A serine on a helix of the target, the UPF0098 protein from Nonomuraea glycinis, lies where a tyrosine, an aspartate and a tryptophan of a 68-residue minibinder converge. From there the site extends across strands bearing arginines to a polar loop. All structures and binding outcomes here are predicted, not measured.

Target sequence: MLAMLASTGCTAFFGRSEASEIARINVSSPDLREGKPLPRQHSCKGREGSPALRWSSQPLSKAKSIAIVVDSHTPSTSAVHWVLYNIPATTTELGPDSAESLPEGSSQAKVTSSKVGYEPPCNDKGTYRFSVYTLSARVDVQEGASLSEILKKIADKTIARGRLTVVDIE

Starting binder: QNFTEEEVKQLKPIKDRLKKGYDEYKAQGGDEKVLDDLWITYFIISDPDVEDQEKMNAVYRFVKKYGN

Structure prediction before any mutation:
């Protein structure tokens, strides 16, 4: 209930985070088109797993790692379908099905479904976002870290981001 | 769902409350699935590329799932 959230009080003035400008990076894919449906083969109706992704090179001296987050907004739910983190900062692309063949040194989180890896989108209606984050540090988590712990660390370390958005499933 | 302009204005204090609520509930050993959904909601409403109506829908879905 909203009342439960309202009872926590507000310390936002003292909890002000260090503000930093987040740079924009470009995200593209040979498999996806901005504003178009997710191809069936990369959904739960297919067998090809995660789509390929490409992003702008990271010339920033502070770039230490890359993270990928795939999330969804559907009429009934919000969910996370993929979190891949600790990709080397010099990496600018992932081939198809990279959830099954990870970049060296990278790891995957347990997502909303409790799957570790790419959980294929399965709701025919919704917005699916493929986001790429450039981070100022590697994500340092213990084995078994929760989705929210990993997402929080990604957010805290983000210095650049980009997004490719698809709508609905073919 | 169409939320009024007055309802949408509540997004700013809701964002702060979700962040604080996450920190407090996690410190109490809160349920992992609830914490995940809470942070996902916070993540959405903190995203400048998400429209206010979509942010409100995310908040509403979270409250409906755990507030009833």
């Amino acid at each position: 209930m909203l009342a439960m959230l309202a009872s926590t009080g507000c310390t936002a003035f003292f909890g002000r985070s260090e503000a930093s400008e987040i740079a924009r990076i470009n995200v593209s894919s040979p498999d996806l088109r901005e504003g178009k449906p997710l191809p069936r083969q990369h959904s739960c109706k297919g067998r090809e797993g995660s789509p390929a992704l490409r992003w702008s090179s990271q010339p920033l001296s502070k770039a230490k790692s890359i993270a990928i987050v795939v999330d969804s907004h559907t009429p009934s739910t919000s969910a996370v379908h993929w979190v891949l983190y600790n990709i080397p900062a010099t990496t600018t692309e992932l081939g198809p099905d990279s959830a099954e063949s990870l970049p060296e040194g990278s790891s995957q989180a347990k997502v909303t479904s409790s799957k570790v890896g790419y959980e294929p989108p399965c709701n025919d209606k919704g917005t699916y976002r493929f986001s790429v984050y450039t981070l100022s540090a590697r994500v340092d988590v213990q084995e078994g870290a929760s989705l929210s712990e990993i997402l929080k660390k990604i957010a805290d370390k983000t210095i650049a981001r980009g997004r490719l958005t698809v709508v609905d499933i073919e | 769902q169409n939320f009024t302009e007055e309802e949408v204005k509540q997004l700013k204090p809701i964002k702060d409350r979700l962040k604080k609520g996450y920190d407090e509930y996690k410190a109490q050993g809160g349920d992992e699935k609830v914490l995940d959904d809470l942070w996902i909601t916070y993540f959405i409403i903190s995203d400048p590329d998400v429209e206010d109506q979509e942010k409100m829908n995310a908040v509403y879905r979270f409250v409906k799932k755990y507030g009833n």

That serine is target S148, met by Y22 on the binder's first helix and by D36 and W39 on its second. An acidic binder loop faces the arginines, and the third helix reaches target residues T74 to S78. Each mutant is made from, and compared with, the working design, meaning the best so far.

Which way does binding move with I40→H, in the binder's second helix?

Result: Upward; predicted binding improves. Isoleucine rests only against target V80. Histidine keeps that contact, extends to S78 and A79, and hydrogen-bonds to D71, which suggests that this partly polar patch suits a ring with a hydrogen-bond donor. The binder also shifts, bringing its F43 onto target L151 and A155 and rearranging its loop's salt bridges, so the gain may not all be local. H40 joins the working design.

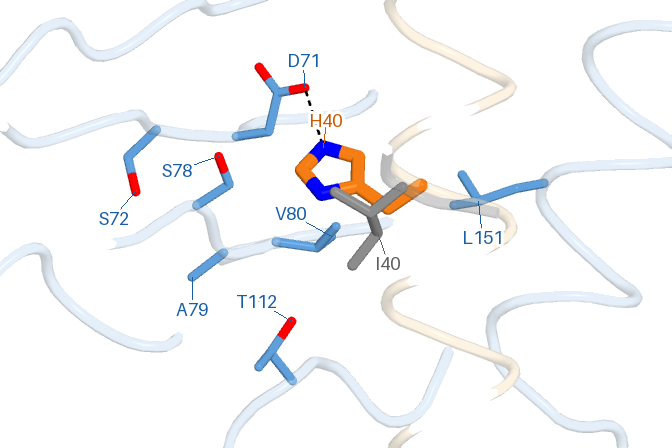
Binder I40→H is shown with the old side chain gray, the new one orange, and target residues, including D71, S78, A79 and V80, blue. Throughout, dashed lines are the polar contacts of just the one model drawn; the discussion ignores those that don't recur across predictions.

What does I44→Y, one turn further along that helix, do to binding?

Result: It enhances predicted binding. Isoleucine only grazes target D71 and R129, whereas tyrosine lies against H73 and R129. The larger ring probably helps by reaching their flat side-chain groups. Nearby, binder D47 and D49 regain salt bridges to target R129 and R163, although binder E54 and R61 lose touch with H73. Y44 is carried forward.

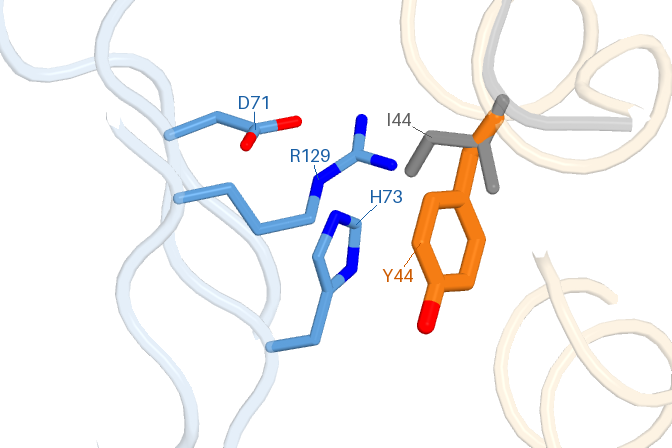
Binder I44→Y is shown with target D71, H73 and R129.

Is binding worse or better with R61→Y, in the binder's third helix?

Result: Far worse, by prediction. Arginine runs along target S76 and T77 and hydrogen-bonds to S78 and the backbone of T74. Tyrosine trades all this for packing and a backbone hydrogen bond at P75, and the binder changes position. A stiff, neutral ring seems ill suited to following this polar loop. R61 stays.

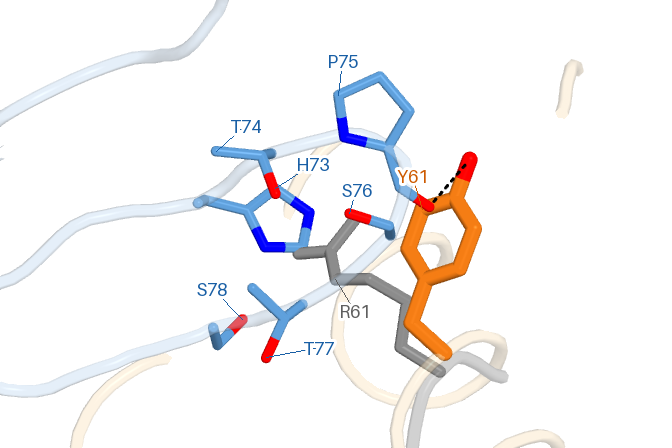
Binder R61→Y appears beside target H73 through S78.

Is V50→L, in the binder's acidic loop, worth pursuing?

Result: No, it is predicted to bind much worse. Valine hardly reaches target R129, and leucine merely brushes R129 and R163. Neighbouring binder D49 loses its salt bridge to R163, so leucine may disturb the loop, but the contacts do not explain so large a drop. V50 stays.

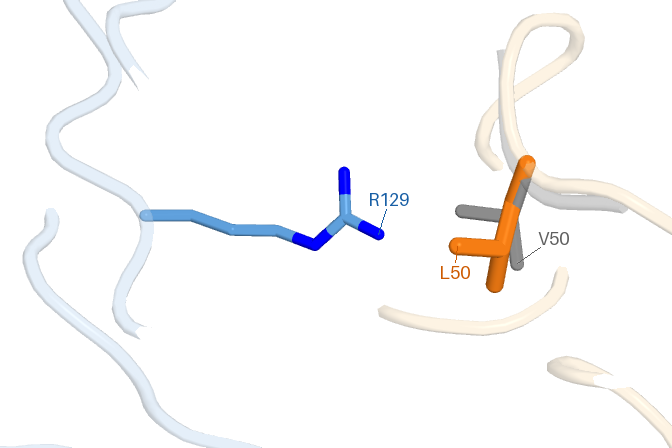
Binder V50→L is drawn with target R129.

If you introduce V50→R at the same position, does binding go down?

Result: Yes, predicted binding drops sharply. The mutant cannot be placed reliably on the target, so there are no new contacts to compare with valine's marginal one. Repulsion from the nearby target arginines is possible, though leucine's result hints that added bulk is trouble enough. The substitution is set aside.

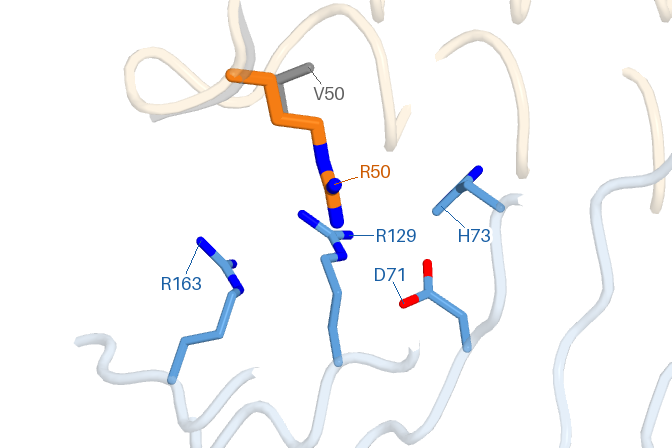
The V50→R mutant is laid onto the earlier design's pose, near target D71, H73, R129 and R163.

In which direction, if any, does K33→H in the binder's second helix move binding?

Result: There is no clear change in predicted binding. Lysine hydrogen-bonds to target S114 and the backbone of T112, while histidine keeps only the S114 bond. The bond to T112 therefore appears dispensable. The working design retains K33.

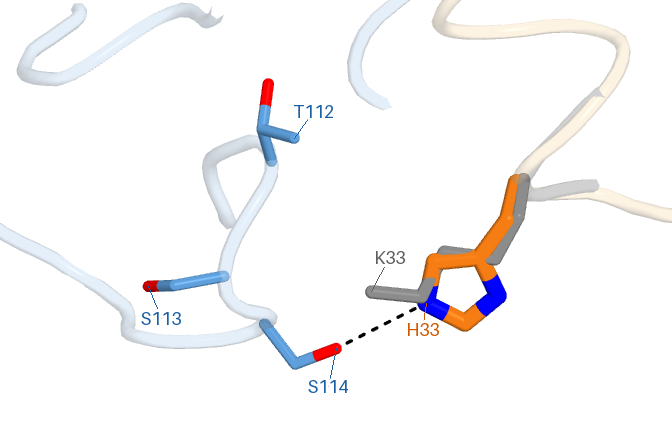
Binder K33→H is shown with target T112, S113 and S114.

How does R61→Q, back in the binder's third helix, affect binding?

Result: It impairs predicted binding. Glutamine preserves the hydrogen bond to the target's T74 backbone and the contact with T77, but loses S76 and S78. The binder moves, and its H40 also comes away from S78. A shorter, uncharged side chain apparently does only part of arginine's job, and R61 remains.

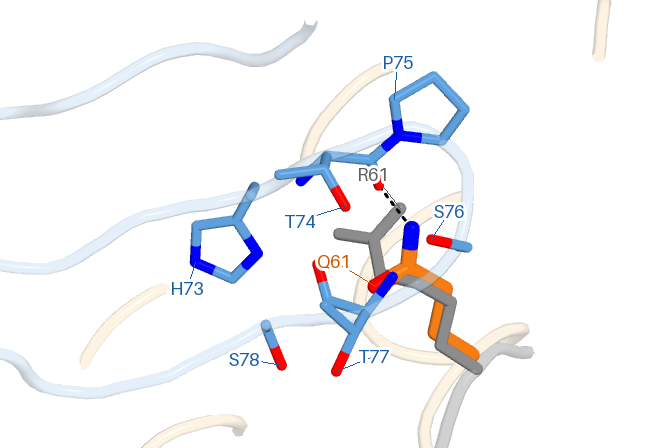
Binder R61→Q appears alongside target H73 through S78.

Is binding better or worse with H40→N, in the binder's second helix?

Result: Much worse, as modelled. Histidine hydrogen-bonds to target D71 and nestles against S78, A79 and V80, whereas asparagine only skims them all. Polarity alone seems insufficient without the reach and surface of the ring. H40 stays.

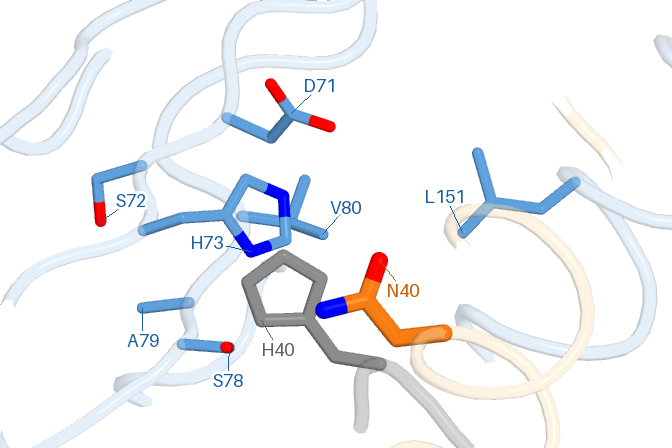
Binder H40→N is drawn among target residues including D71, H73, S78, A79 and V80.

Is D23→L, in the binder's first helix, worth taking further?

Result: Not for binding, which is predicted to stay about the same. Aspartate forms a salt bridge with target K152, while leucine finds no lasting contact. The bridge probably contributes little, as is common when water competes for the charges. D23 is retained.

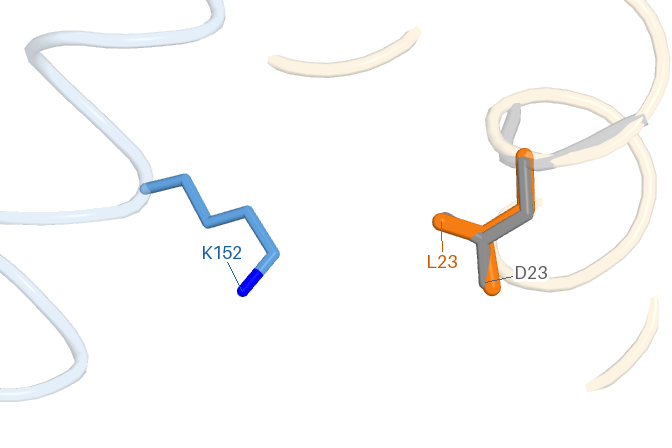
Binder D23→L is shown with target K152.

If you make W39→Y in the binder's second helix, does binding fall?

Result: No, predicted binding goes up. Both rings lie against target S148, L151 and K152. Elsewhere, binder K26 gains packing against target E149, while binder K19 approaches the like-charged target K152. These mixed changes do not clearly explain the improvement. Y39 enters the working design.

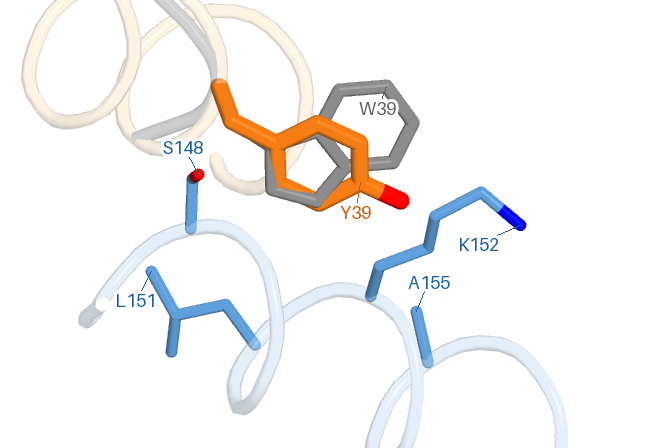
Binder W39→Y appears with target S148, L151, K152 and A155.

Which way does binding go with Y39→E at that same position?

Result: Neither way; computed binding is about level. Glutamate keeps tyrosine's contacts with target S148, L151 and K152 and adds a salt bridge to K152, which binder Y22 now also touches. Charge pairing may compensate for the lost ring, so aromatic character seems optional here. Y39 stays.

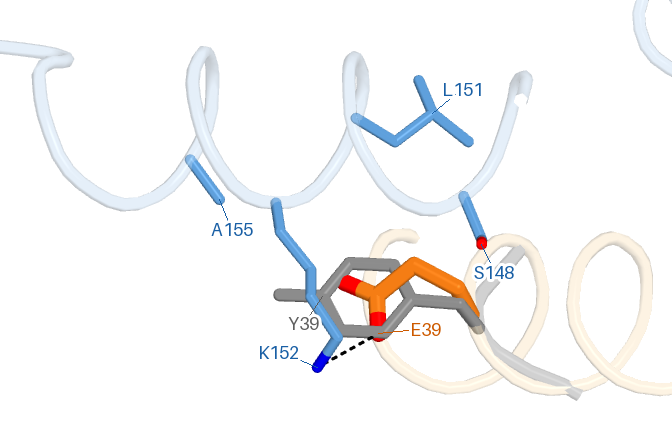
Binder Y39→E is drawn beside target S148, L151, K152 and A155.

What does R61→K, in the binder's third helix, do to binding?

Result: It leaves predicted binding essentially unchanged. Like arginine, lysine lies along target S76 and T77 and hydrogen-bonds to S78 and the T74 backbone, and it adds a bond to the T77 backbone. Set beside tyrosine and glutamine, this suggests that the loop's oxygen atoms favor a long, flexible donor with a positive tip. R61 is kept.

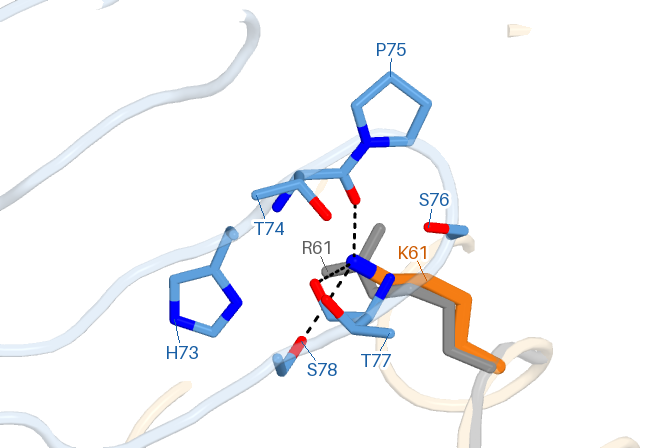
Binder R61→K is shown with target H73 through S78.

Is binding worse or better with Y39→A, in the binder's second helix?

Result: Far worse in the prediction. Alanine still touches target S148 but cannot reach L151 or K152, and binder D36 loses a hydrogen bond to S148. Tryptophan, tyrosine and glutamate all cover this stretch of target helix, so the lost coverage is the likely cause. Y39 remains.

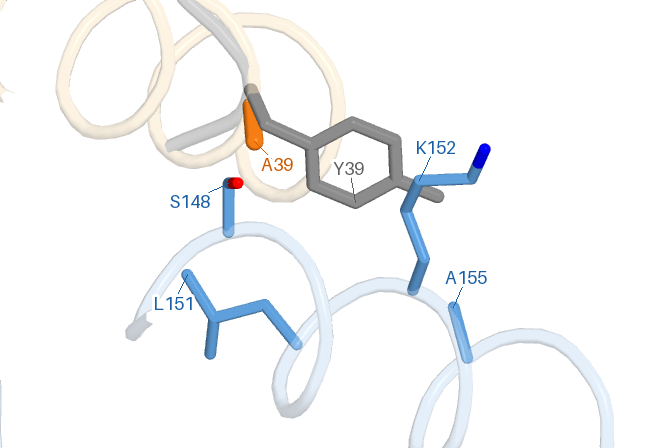
Binder Y39→A appears against target S148, L151, K152 and A155.

Is K26→H, in the binder's first helix, worth pursuing?

Result: Not for binding; the prediction is about the same. Lysine's packing and salt bridge with target E149 give way to a hydrogen bond from histidine. Either kind of polar partner appears to serve, and the working design keeps K26.

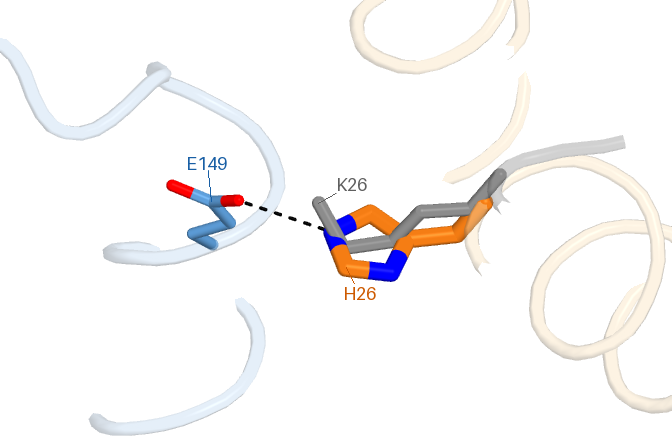
Binder K26→H is drawn with target E149.

If you introduce D47→E in the binder's acidic loop, does binding go down?

Result: No, predicted binding holds steady. Aspartate forms salt bridges with target R129, R161 and R163. Glutamate keeps R129 and R163 and hydrogen-bonds to Y133, while binder P48 and D49 lose contact with target R161 and R24, respectively. The negative charge may matter more than its exact partners. D47 stays.

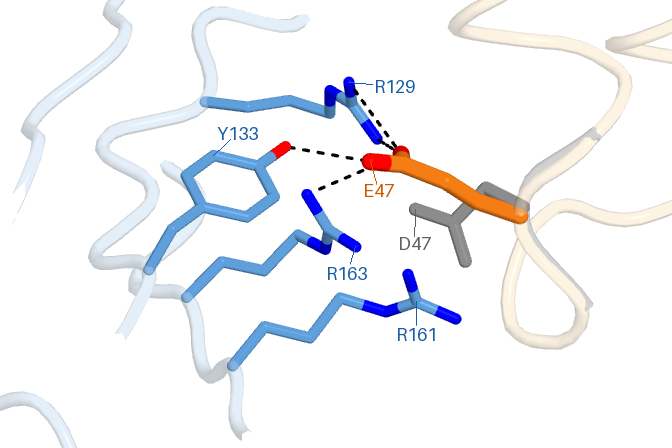
Binder D47→E is shown with target R129, Y133, R161 and R163.

In which direction, if any, does binding change with K19→Y, in the binder's first helix?

Result: No real change is predicted. Lysine sits near the positive charge of target K152, and tyrosine removes that pairing but scarcely touches K152 itself. Any repulsion relieved is probably weak. The substitution is not carried forward.

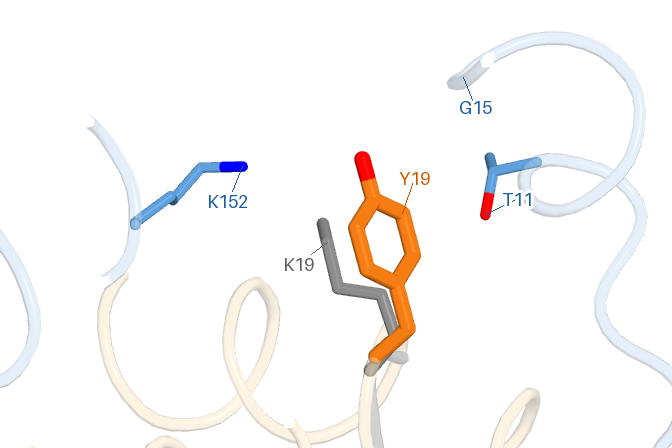
Binder K19→Y is shown with the old binder laid onto the new pose, near target T11, G15 and K152.

The best design overall combines W39→Y, I40→H and I44→Y. It is predicted to bind far better than the starting binder, and its interface is modelled with confidence.

Final binder: QNFTEEEVKQLKPIKDRLKKGYDEYKAQGGDEKVLDDLYHTYFYISDPDVEDQEKMNAVYRFVKKYGN

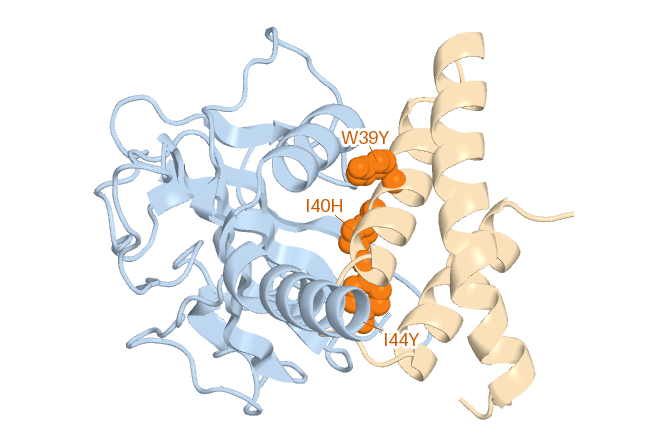
The whole final complex shows the target in pale blue, the binder in pale orange, and the side chains that differ from the start as orange spheres.

Against this target, the predictions favor an interface centred on the binder's second helix. Position 39 needs enough side chain to cover target S148, L151 and K152, with tyrosine and glutamate faring about equally and tryptophan trailing tyrosine. Position 40 favors histidine, which both packs and hydrogen-bonds to target D71, and position 44 favors tyrosine against target H73 and R129. Binder Y22 and D36 bond to target S148, and binder F43 covers a hydrophobic patch around target L151, though none of these is tested by substitution.

Around that centre, the predictions favor an acidic loop facing the target's arginines, with either aspartate or glutamate at binder position 47, and arginine or lysine at 61 along the target's polar loop. Binder positions 19, 23, 26 and 33 tolerate the substitutions tried but gain nothing from them. The changes to avoid, as predicted, are alanine at 39, asparagine at 40, leucine or arginine in place of V50, and neutral glutamine or tyrosine at 61.